The target was the signal recognition particle SRP54 helical bundle domain-containing protein from Archaea.

Target sequence: MALEGLSRGIFRSLGFLRSKRRLDEDELKEMTKSLRRALQEADFNVRQTKEIVERLEDRMREEEPRPGLDLQTHAMNILYMELV

Starting nanobody, numbered sequentially like the target: QVQLVESGGGLVQAGGSLRLACIASGRTSSIPIMAWFRQAPGKEREFVAAIGLTRGITYYGESVKGRFTISRDNAKNTVYLQMNRLKPEDTAVYFCAAVKYVGIRVSDEGDYDFWGQGTQVTVSS

Folding the sequences together gives this model.
């Protein structure tokens, strides 16, 4: 139930990345604001949500995508790792 | 905007060491990565090393891996390049660079937005 809604929310939050090669700080913050909302709707508590979003932001800032990997898939991979 | 000022270049004998510093000033709070590039006479600019300013993840070019160490001091807004076991082929102008975006390729000079003026390193045999 919550897992299916979360998956859809994640996909929406990261959908705009399909057209992006890179993000500025404002775009990064808008992405994680949308993602925070999706996590809270999936019943993640405030602490869990904050930790996940902040780790995603930090890893996005410093970890380069694998060669050929688009930015959306890069972000999804990072997020998936933080949720497991 | 961001200004980058390199220092520490000079003349050194092969096998010697030098430590370069790059001091960032201006609007530095949102810089995710800083890097060093170098350009030898008649050659294209080459990636040397990069470091993330929050988690400290490092990247090195193959020709310098094991000999050079990149580090940071966030309190001083400074990134260092420790260069050991220097060879004549390390002779180049060394440039500090910084990016304002995330999702970049660290070795792609075209992804960096801010550049210093460079510092000359000359390694004599």
């Amino acid at each position: 139930m919550a897992l299916e809604g979360l998956s859809r929310g994640i996909f929406r939050s990261l959908g705009f990345l399909r057209s992006k090669r890179r993000l500025d700080e404002d775009e990064l913050k808008e992405m994680t604001k949308s993602l925070r909302r999706a996590l809270q709707e999936a019943d993640f508590n405030v602490r869990q949500t904050k930790e996940i979003v902040e780790r995603l932001e930090d890893r996005m800032r410093e970890e380069e995508p694998r060669p050929g990997l688009d930015l959306q898939t890069h972000a999804m991979n990072i997020l998936y790792m933080e949720l497991v | 905007q961001v200004q980058l000022v390199e220092s520490g270049g000079g003349l050194v004998q092969a096998g010697g060491s030098l430590r370069l510093a790059c001091i960032a000033s201006g609007r530095t709070s949102s810089i995710p990565i800083m890097a060093w590039f170098r350009q030898a006479p008649g050659k294209e600019r080459e990636f040397v090393a990069a470091i993330g300013l929050t988690r400290g993840i490092t990247y090195y070019g193959e020709s310098v891996k094991g000999r050079f160490t990149i580090s940071r001091d966030n309190a001083k807004n400074t990134v260092y390049l420790q260069m050991n076991r220097l060879k004549p082929e390390d002779t180049a102008v060394y440039f500090c660079a910084a990016v304002k975006y995330v999702g970049i390729r660290v070795s792609d000079e075209g992804d960096y937005d801010f550049w210093g003026q460079g510092t000359q390193v000359t390694v004599s045999s």

Every structure and binding outcome described here was computed, and none was measured.

## Mutant 1: R55K

R55K, in the binder's CDR2, left predicted binding essentially unchanged. Arg55 had rested against the target's Asp58, Arg59 and Glu62, forming a salt bridge with Glu63 but also bringing its positive charge near that of Arg59. Lys55 kept the contacts with Asp58 and Glu62, including a hydrogen bond from its backbone to Glu62, and no longer engaged Arg59 or Glu63. The loss of an attraction may have been offset by the loss of a repulsion. The starting design remained the running best.

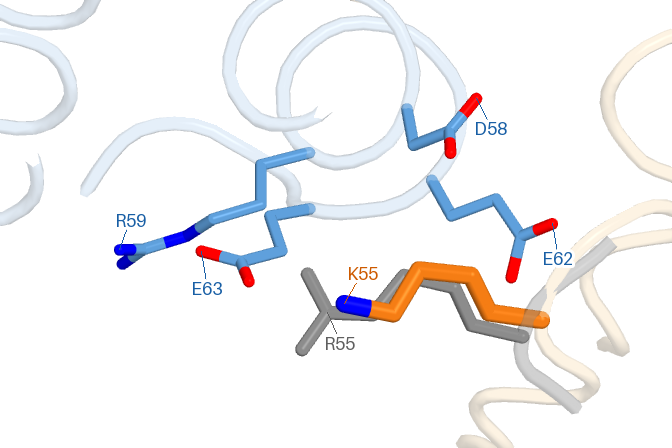
R55K beside target Asp58, Arg59, Glu62 and Glu63, with the old side chain in gray, the new one in orange and the target's residues in blue. These views use one predicted model apiece and draw its polar contacts as dashes; the text counts only contacts that most of the models share.

## Mutant 2: Y101M

The CDR3 replacement Y101M outperformed the starting design in silico. Met101 lay along the same stretch of target as Tyr101 had: Arg22, Leu23 and Asp24, in a loop leading into a helix. Elsewhere, the backbone of binder Ile57 lost its hydrogen bond to target Glu62. The contacts alone did not account for the gain, although a flexible, unbranched side chain may follow this loop more comfortably than a rigid ring. Y101M was carried forward as the running best.

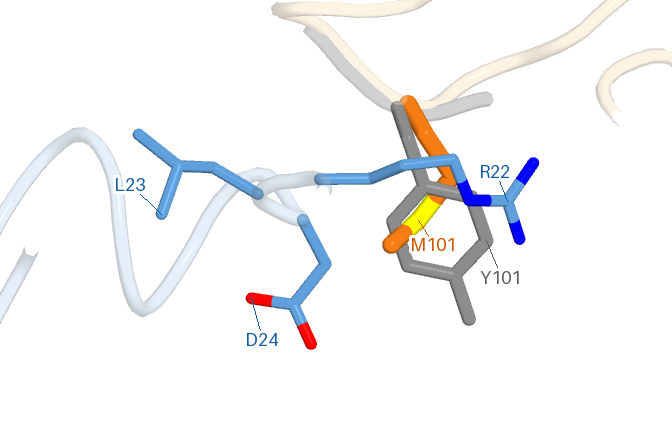
Y101M with target Arg22, Leu23 and Asp24.

## Mutant 3: G52P

G52P, in CDR2, was predicted to diminish binding. Glycine and proline each only grazed target Glu62, but the neighbouring residues were affected. Binder Leu53 and Thr54 lost their backbone hydrogen bonds to Glu62, and Ile33 lost contact with it. CDR2 held this glutamate largely through its main chain, and the constrained proline ring probably distorted that arrangement. Gly52 was retained.

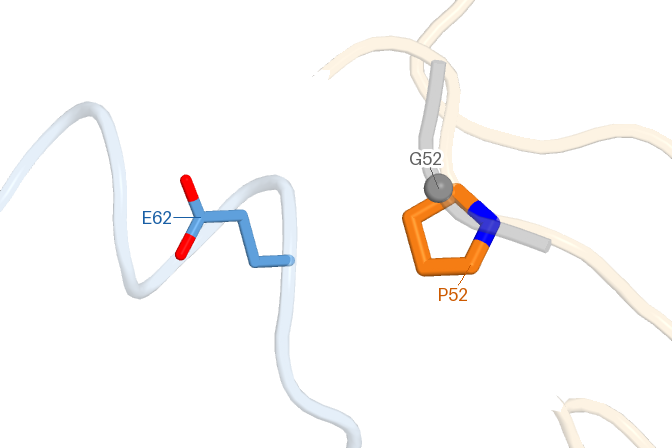
G52P next to target Glu62.

## Mutant 4: V102I

With V102I in CDR3, the calculation showed no clear preference between the mutant and the running best. Val102 made a main-chain to main-chain hydrogen bond with target Leu23 and nestled against Leu23, Leu28 and Arg61. Ile102 preserved all of this and also reached Met60, while the bond between binder Ile57 and target Glu62 returned. This largely hydrophobic patch seemed to accept either branched side chain, with no evident reward for the extra carbon. Valine stayed.

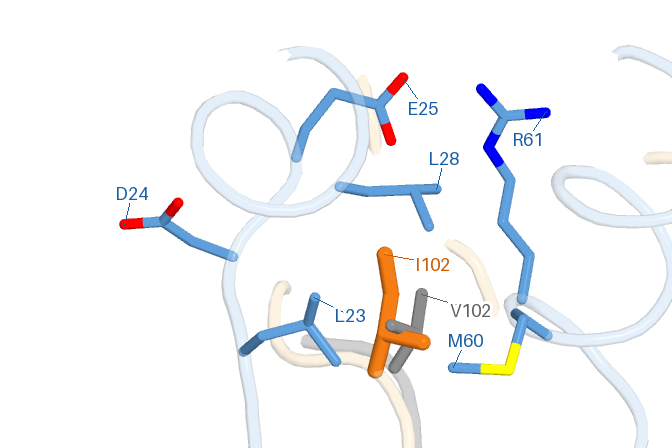
V102I among target Leu23, Asp24, Glu25, Leu28, Met60 and Arg61.

## Mutant 5: Y59N

The Y59N mutant, altered in CDR2, was predicted to bind more weakly than the running best. Tyr59 had leaned on target Glu64 and hydrogen-bonded to the backbone of Glu62 and Glu64. Asn59 made no persistent contact with the target, and binder Leu53 also lost its backbone bond to Glu62. Asparagine can form hydrogen bonds, but it was probably too short to span the gap that the tyrosine ring and hydroxyl had bridged. The replacement was dropped.

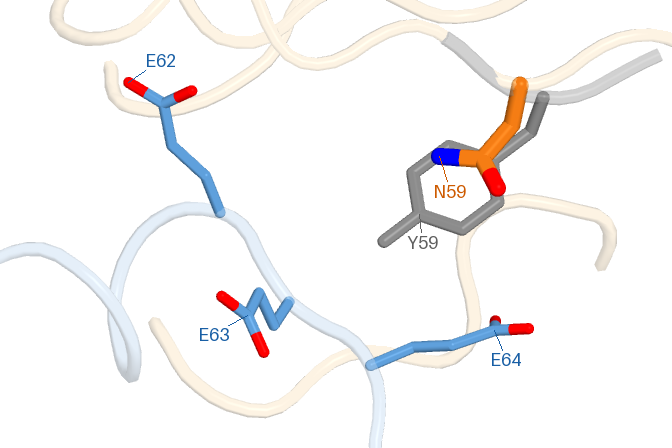
Y59N with target Glu62, Glu63 and Glu64.

## Mutant 6: S30I

S30I, in CDR1, was disfavored by the calculation. Neither serine nor isoleucine engaged the target consistently, and the only change elsewhere was a new salt bridge between binder Asp111 and target Arg22. These contacts did not explain the decline. A hydrophobic side chain with nothing to bury itself against may simply have suited the loop less well. Ser30 was kept.

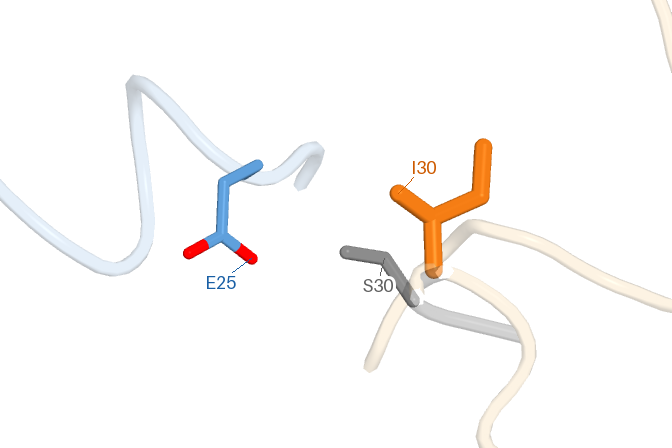
S30I shown with target Glu25.

## Mutant 7: G103K

Replacing the CDR3 glycine in G103K gave a mutant that underperformed by a wide margin in silico. Gly103 had sat at the edge of contact with target Arg21, Met60, Pro65 and Leu71, whereas Lys103 only brushed Arg21 and Arg22. Binder Ile104 lost its hold on Arg22, and Leu53 and Gly56 lost backbone bonds to Glu62. A new hydrogen bond from binder Thr54 to Glu62 and a contact from Arg105 to Glu64 did not compensate. A long side chain probably fitted poorly here, and its positive charge near the target's arginines may have added to the cost. The running best was unchanged.

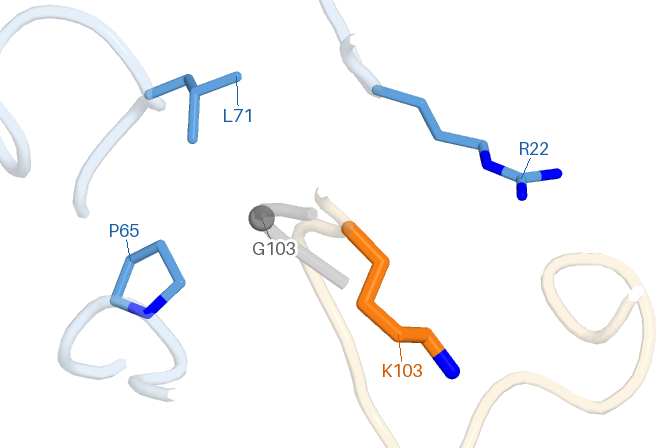
G103K with target Arg22, Pro65 and Leu71.

## Mutant 8: P32M

P32M, in CDR1, was predicted to boost binding. Like the proline before it, Met32 rested against target Arg61, so the visible differences lay elsewhere. Binder Thr54 gained contact with Asp58, Ile57 regained its backbone bond to Glu62, and Arg105 settled against Glu64. Meanwhile, binder Val102 lost contact with Arg61, and Arg105 gave up a bond to the backbone of target Leu69. Methionine may lie well along the aliphatic part of Arg61, or removing proline may have let the loops settle differently. P32M joined Y101M in the running best.

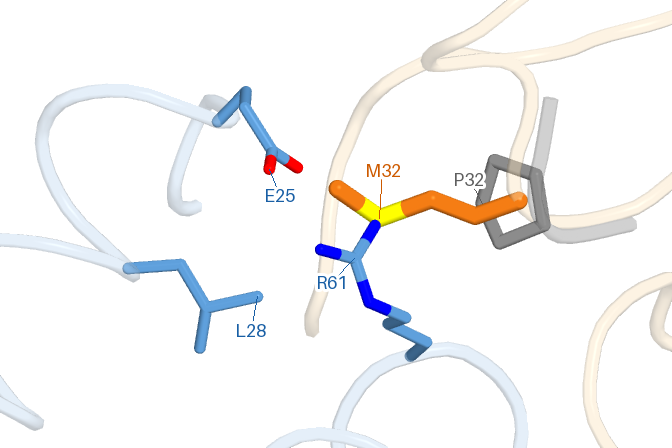
P32M with target Glu25, Leu28 and Arg61.

## Mutant 9: G103N

The calculation disfavored G103N relative to the new running best. Asn103 made more direct contact than glycine had, hydrogen-bonding to the backbone of target Arg21 and pressing against Pro65 and Leu71. However, binder Val102 lost Leu28 while regaining Arg61, and Val106 lost its backbone bond to Glu64. As with lysine, making room for a side chain appeared to disturb contacts that mattered more than the new ones. Glycine was retained.

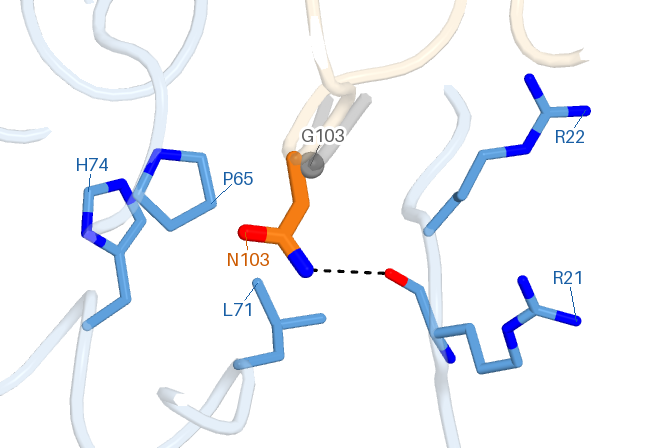
G103N among target Arg21, Arg22, Pro65, Leu71 and His74.

## Mutant 10: R55H

R55H was predicted to diminish binding sharply. His55 kept Asp58 and Glu62, including the backbone bond, but lost both the contact with Arg59 and the like-charge proximity to it. Other binder residues let go too: Ile33 of Glu62, Thr54 of Asp58 and Ile57 of Glu63. Val102 gained contact with Arg61, and Arg105 a bond to the backbone of Arg66. Lysine had given up Arg59 without penalty, so the likelier problem was the shape of the imidazole ring and its effect on CDR2. The replacement was not kept.

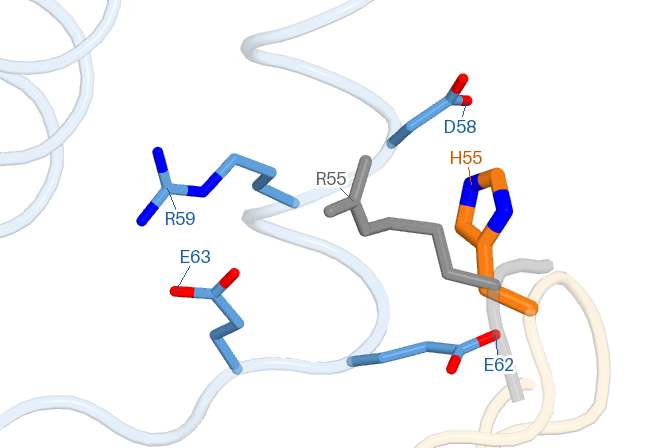
R55H beside target Asp58, Arg59, Glu62 and Glu63.

## Mutant 11: V106N

The CDR3 mutant V106N was predicted to bind much more weakly. Val106 had lain against target Glu64 and hydrogen-bonded to it through the backbone. Asn106 offered a side-chain hydrogen bond in place of both interactions. Binder Ile33 also lost Glu62 and Thr54 lost Asp58, while Val102 gained Arg61. A polar partner for the glutamate was apparently a poor exchange for a compact nonpolar side chain and a well-placed main chain. Val106 stayed.

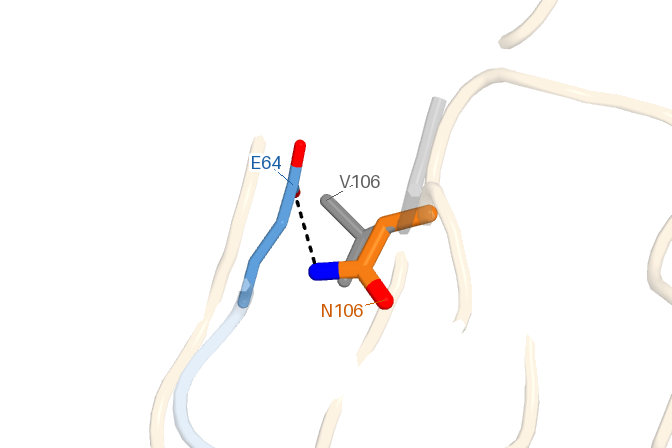
V106N next to target Glu64.

## Mutant 12: L53T

L53T, in CDR2, performed about as well as the running best in silico. Leucine and threonine both made only glancing contact with target Glu62, and the one loss elsewhere was the contact between binder Thr54 and target Asp58. Position 53 seemed to contribute mainly through its backbone, which would explain its tolerance of a smaller, more polar side chain. With no gain, Leu53 was kept.

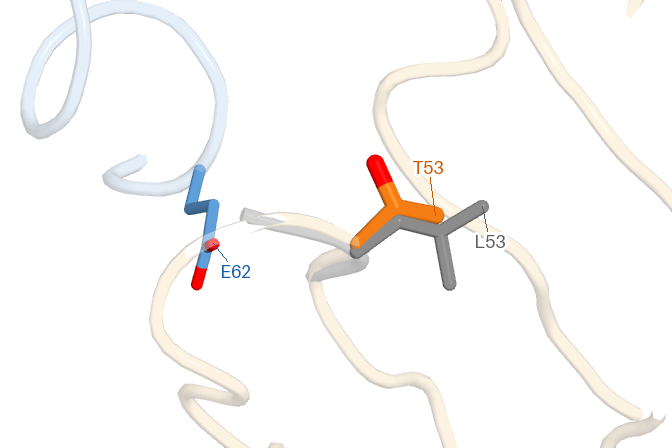
L53T next to target Glu62.

## Mutant 13: G52K

G52K was strongly disfavored by the calculation. Lys52 lay against target Glu62 and hydrogen-bonded to its backbone, where glycine had hardly made contact. Binder Arg55 also gained a salt bridge with Asp58, Val102 a contact with Arg61, and Arg105 one with Pro67. Against this, Met32 lost Arg61, Ile33 lost Glu62 and Thr54 lost Asp58. Together with the proline result, this suggested that a side chain at position 52 upsets the fit around Glu62, even when its charge looks complementary. The running best kept its glycine.

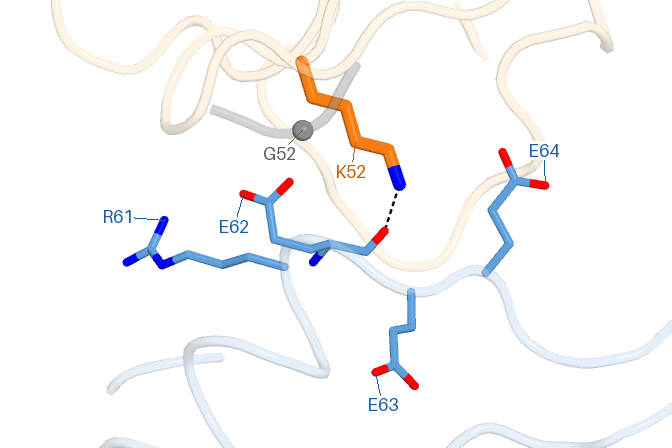
G52K with target Arg61, Glu62, Glu63 and Glu64.

## Mutant 14: I104E

I104E, in CDR3, underperformed the running best by a large margin in silico. Ile104 had only skirted target Arg22, Glu64 and Pro65. Glu104 lay against Arg22 and formed a salt bridge with it, and no other contacts changed, so the contacts gave no clear reason for the drop. Possibly the cost of stripping water from a carboxylate, or of placing it in the vicinity of Glu64, exceeded the value of the ion pair. Ile104 was retained.

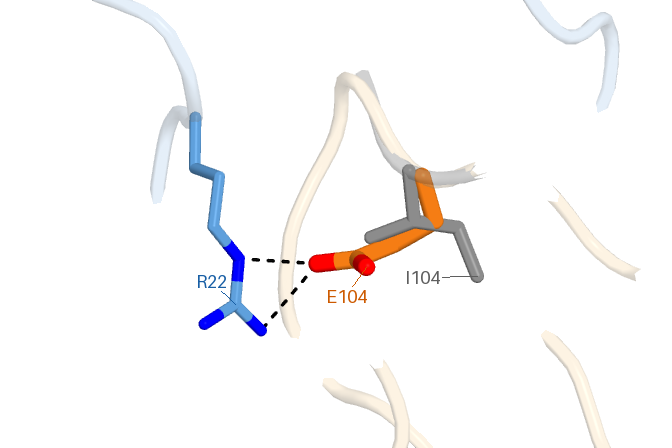
I104E next to target Arg22.

## Mutant 15: R55I

The R55I mutant was predicted to bind more tightly than the running best. Ile55 preserved the arginine's contacts with target Asp58, Arg59 and Glu62, as well as the backbone bond to Glu62, without placing a positive charge beside Arg59. Nothing shifted elsewhere. Relief of repulsion could not be the whole explanation, because lysine and histidine had also avoided that close approach without benefit. Isoleucine alone did so while still touching Arg59, presumably covering the nonpolar parts of these charged side chains. R55I was added to the running best.

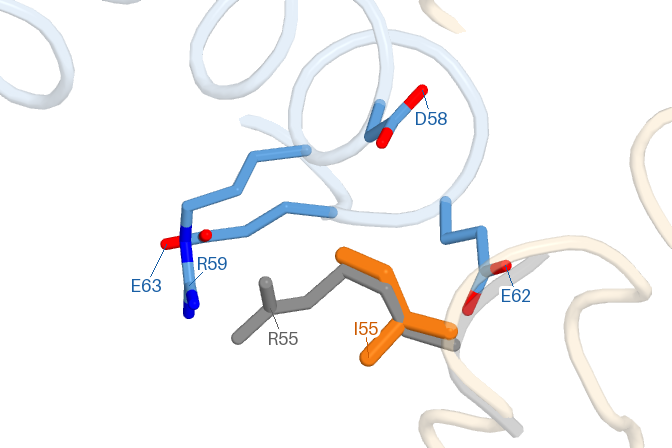
R55I beside target Asp58, Arg59, Glu62 and Glu63.

## Mutant 16: R105N

R105N, in CDR3, was predicted to diminish binding. Arg105 had stretched along target Glu64 and Pro65, forming a salt bridge with the former and a hydrogen bond to the backbone of the latter. Asn105 scarcely reached Glu64, and a new backbone bond from binder Asp111 to target Arg22 did not make up the difference. The length and the positive charge of arginine probably both suited this loop. Arg105 stayed.

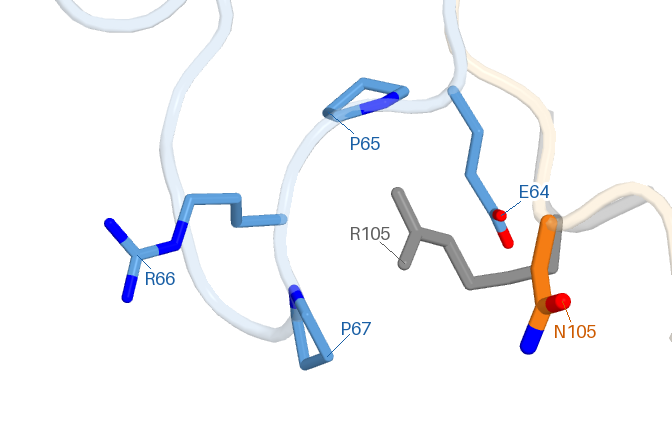
R105N with target Glu64, Pro65, Arg66 and Pro67.

## Mutant 17: G103S

G103S underperformed in silico. Glycine had been in faint contact with target Arg21, Arg22, Pro65 and Leu71, while Ser103 only grazed Pro65. Binder Arg105 no longer lay against Glu64 and lost its bond to the backbone of Pro65, although Asp111 gained a backbone bond to Arg22. Since even a small side chain was disfavored, CDR3 may depend on the backbone freedom of glycine here as well as on its size. The replacement was not carried forward.

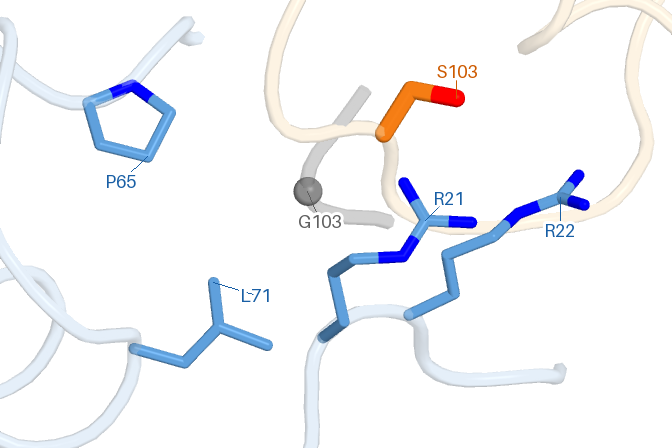
G103S among target Arg21, Arg22, Pro65 and Leu71.

## The final design

The best design overall was P32M/R55I/Y101M. It far outperformed the starting nanobody in silico, and its interface was predicted with confidence.

Final sequence: QVQLVESGGGLVQAGGSLRLACIASGRTSSIMIMAWFRQAPGKEREFVAAIGLTIGITYYGESVKGRFTISRDNAKNTVYLQMNRLKPEDTAVYFCAAVKMVGIRVSDEGDYDFWGQGTQVTVSS

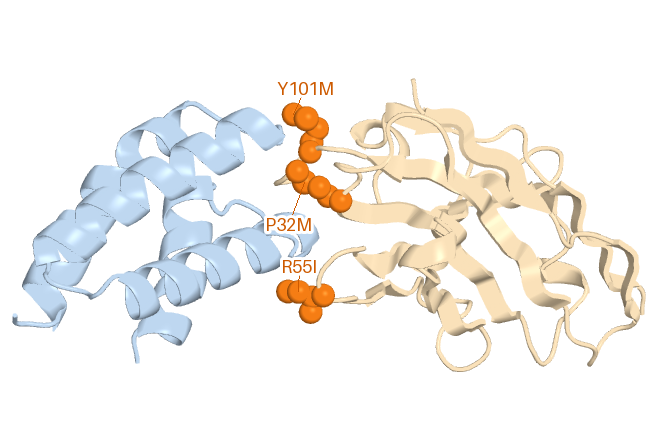
The final complex, with the target in pale blue, the binder in pale orange and the side chains that differ from the start as orange spheres.

## What the predictions favored against this target

The modelled interface centred on target Glu62, held by backbone hydrogen bonds from binder residues 53 to 57 and flanked by Ile33. The predictions favored glycine at 52 and tyrosine at 59, long enough to reach the backbone of Glu62 and Glu64. Position 53 tolerated leucine or threonine. At 55, a branched aliphatic side chain against target Asp58, Arg59 and Glu62 did best, and histidine did worst. In CDR1, methionine at 32 was preferred to proline against target Arg61.

In CDR3, the predictions favored methionine at 101 along target residues 22 to 24, and valine or isoleucine at 102, bonded to the Leu23 backbone and set against Leu28 and Met60. They also favored glycine at 103, nonpolar residues at 104 and 106, and arginine at 105 to engage Glu64 and Pro65. Binder Asp111 and Asp113, neither of which was varied, formed salt bridges with target Arg21 and Arg22, respectively.

The changes to avoid, by these calculations, were adding side chains at 52 or 103, shortening Tyr59 or Arg105 to asparagine, putting glutamate at 104 or asparagine at 106, and placing isoleucine at 30, where it had no partner. Although the target site was rich in charged residues, every improvement came from a flexible or branched nonpolar side chain at a position already in contact, and a new hydrogen bond or salt bridge was no guarantee of better predicted binding.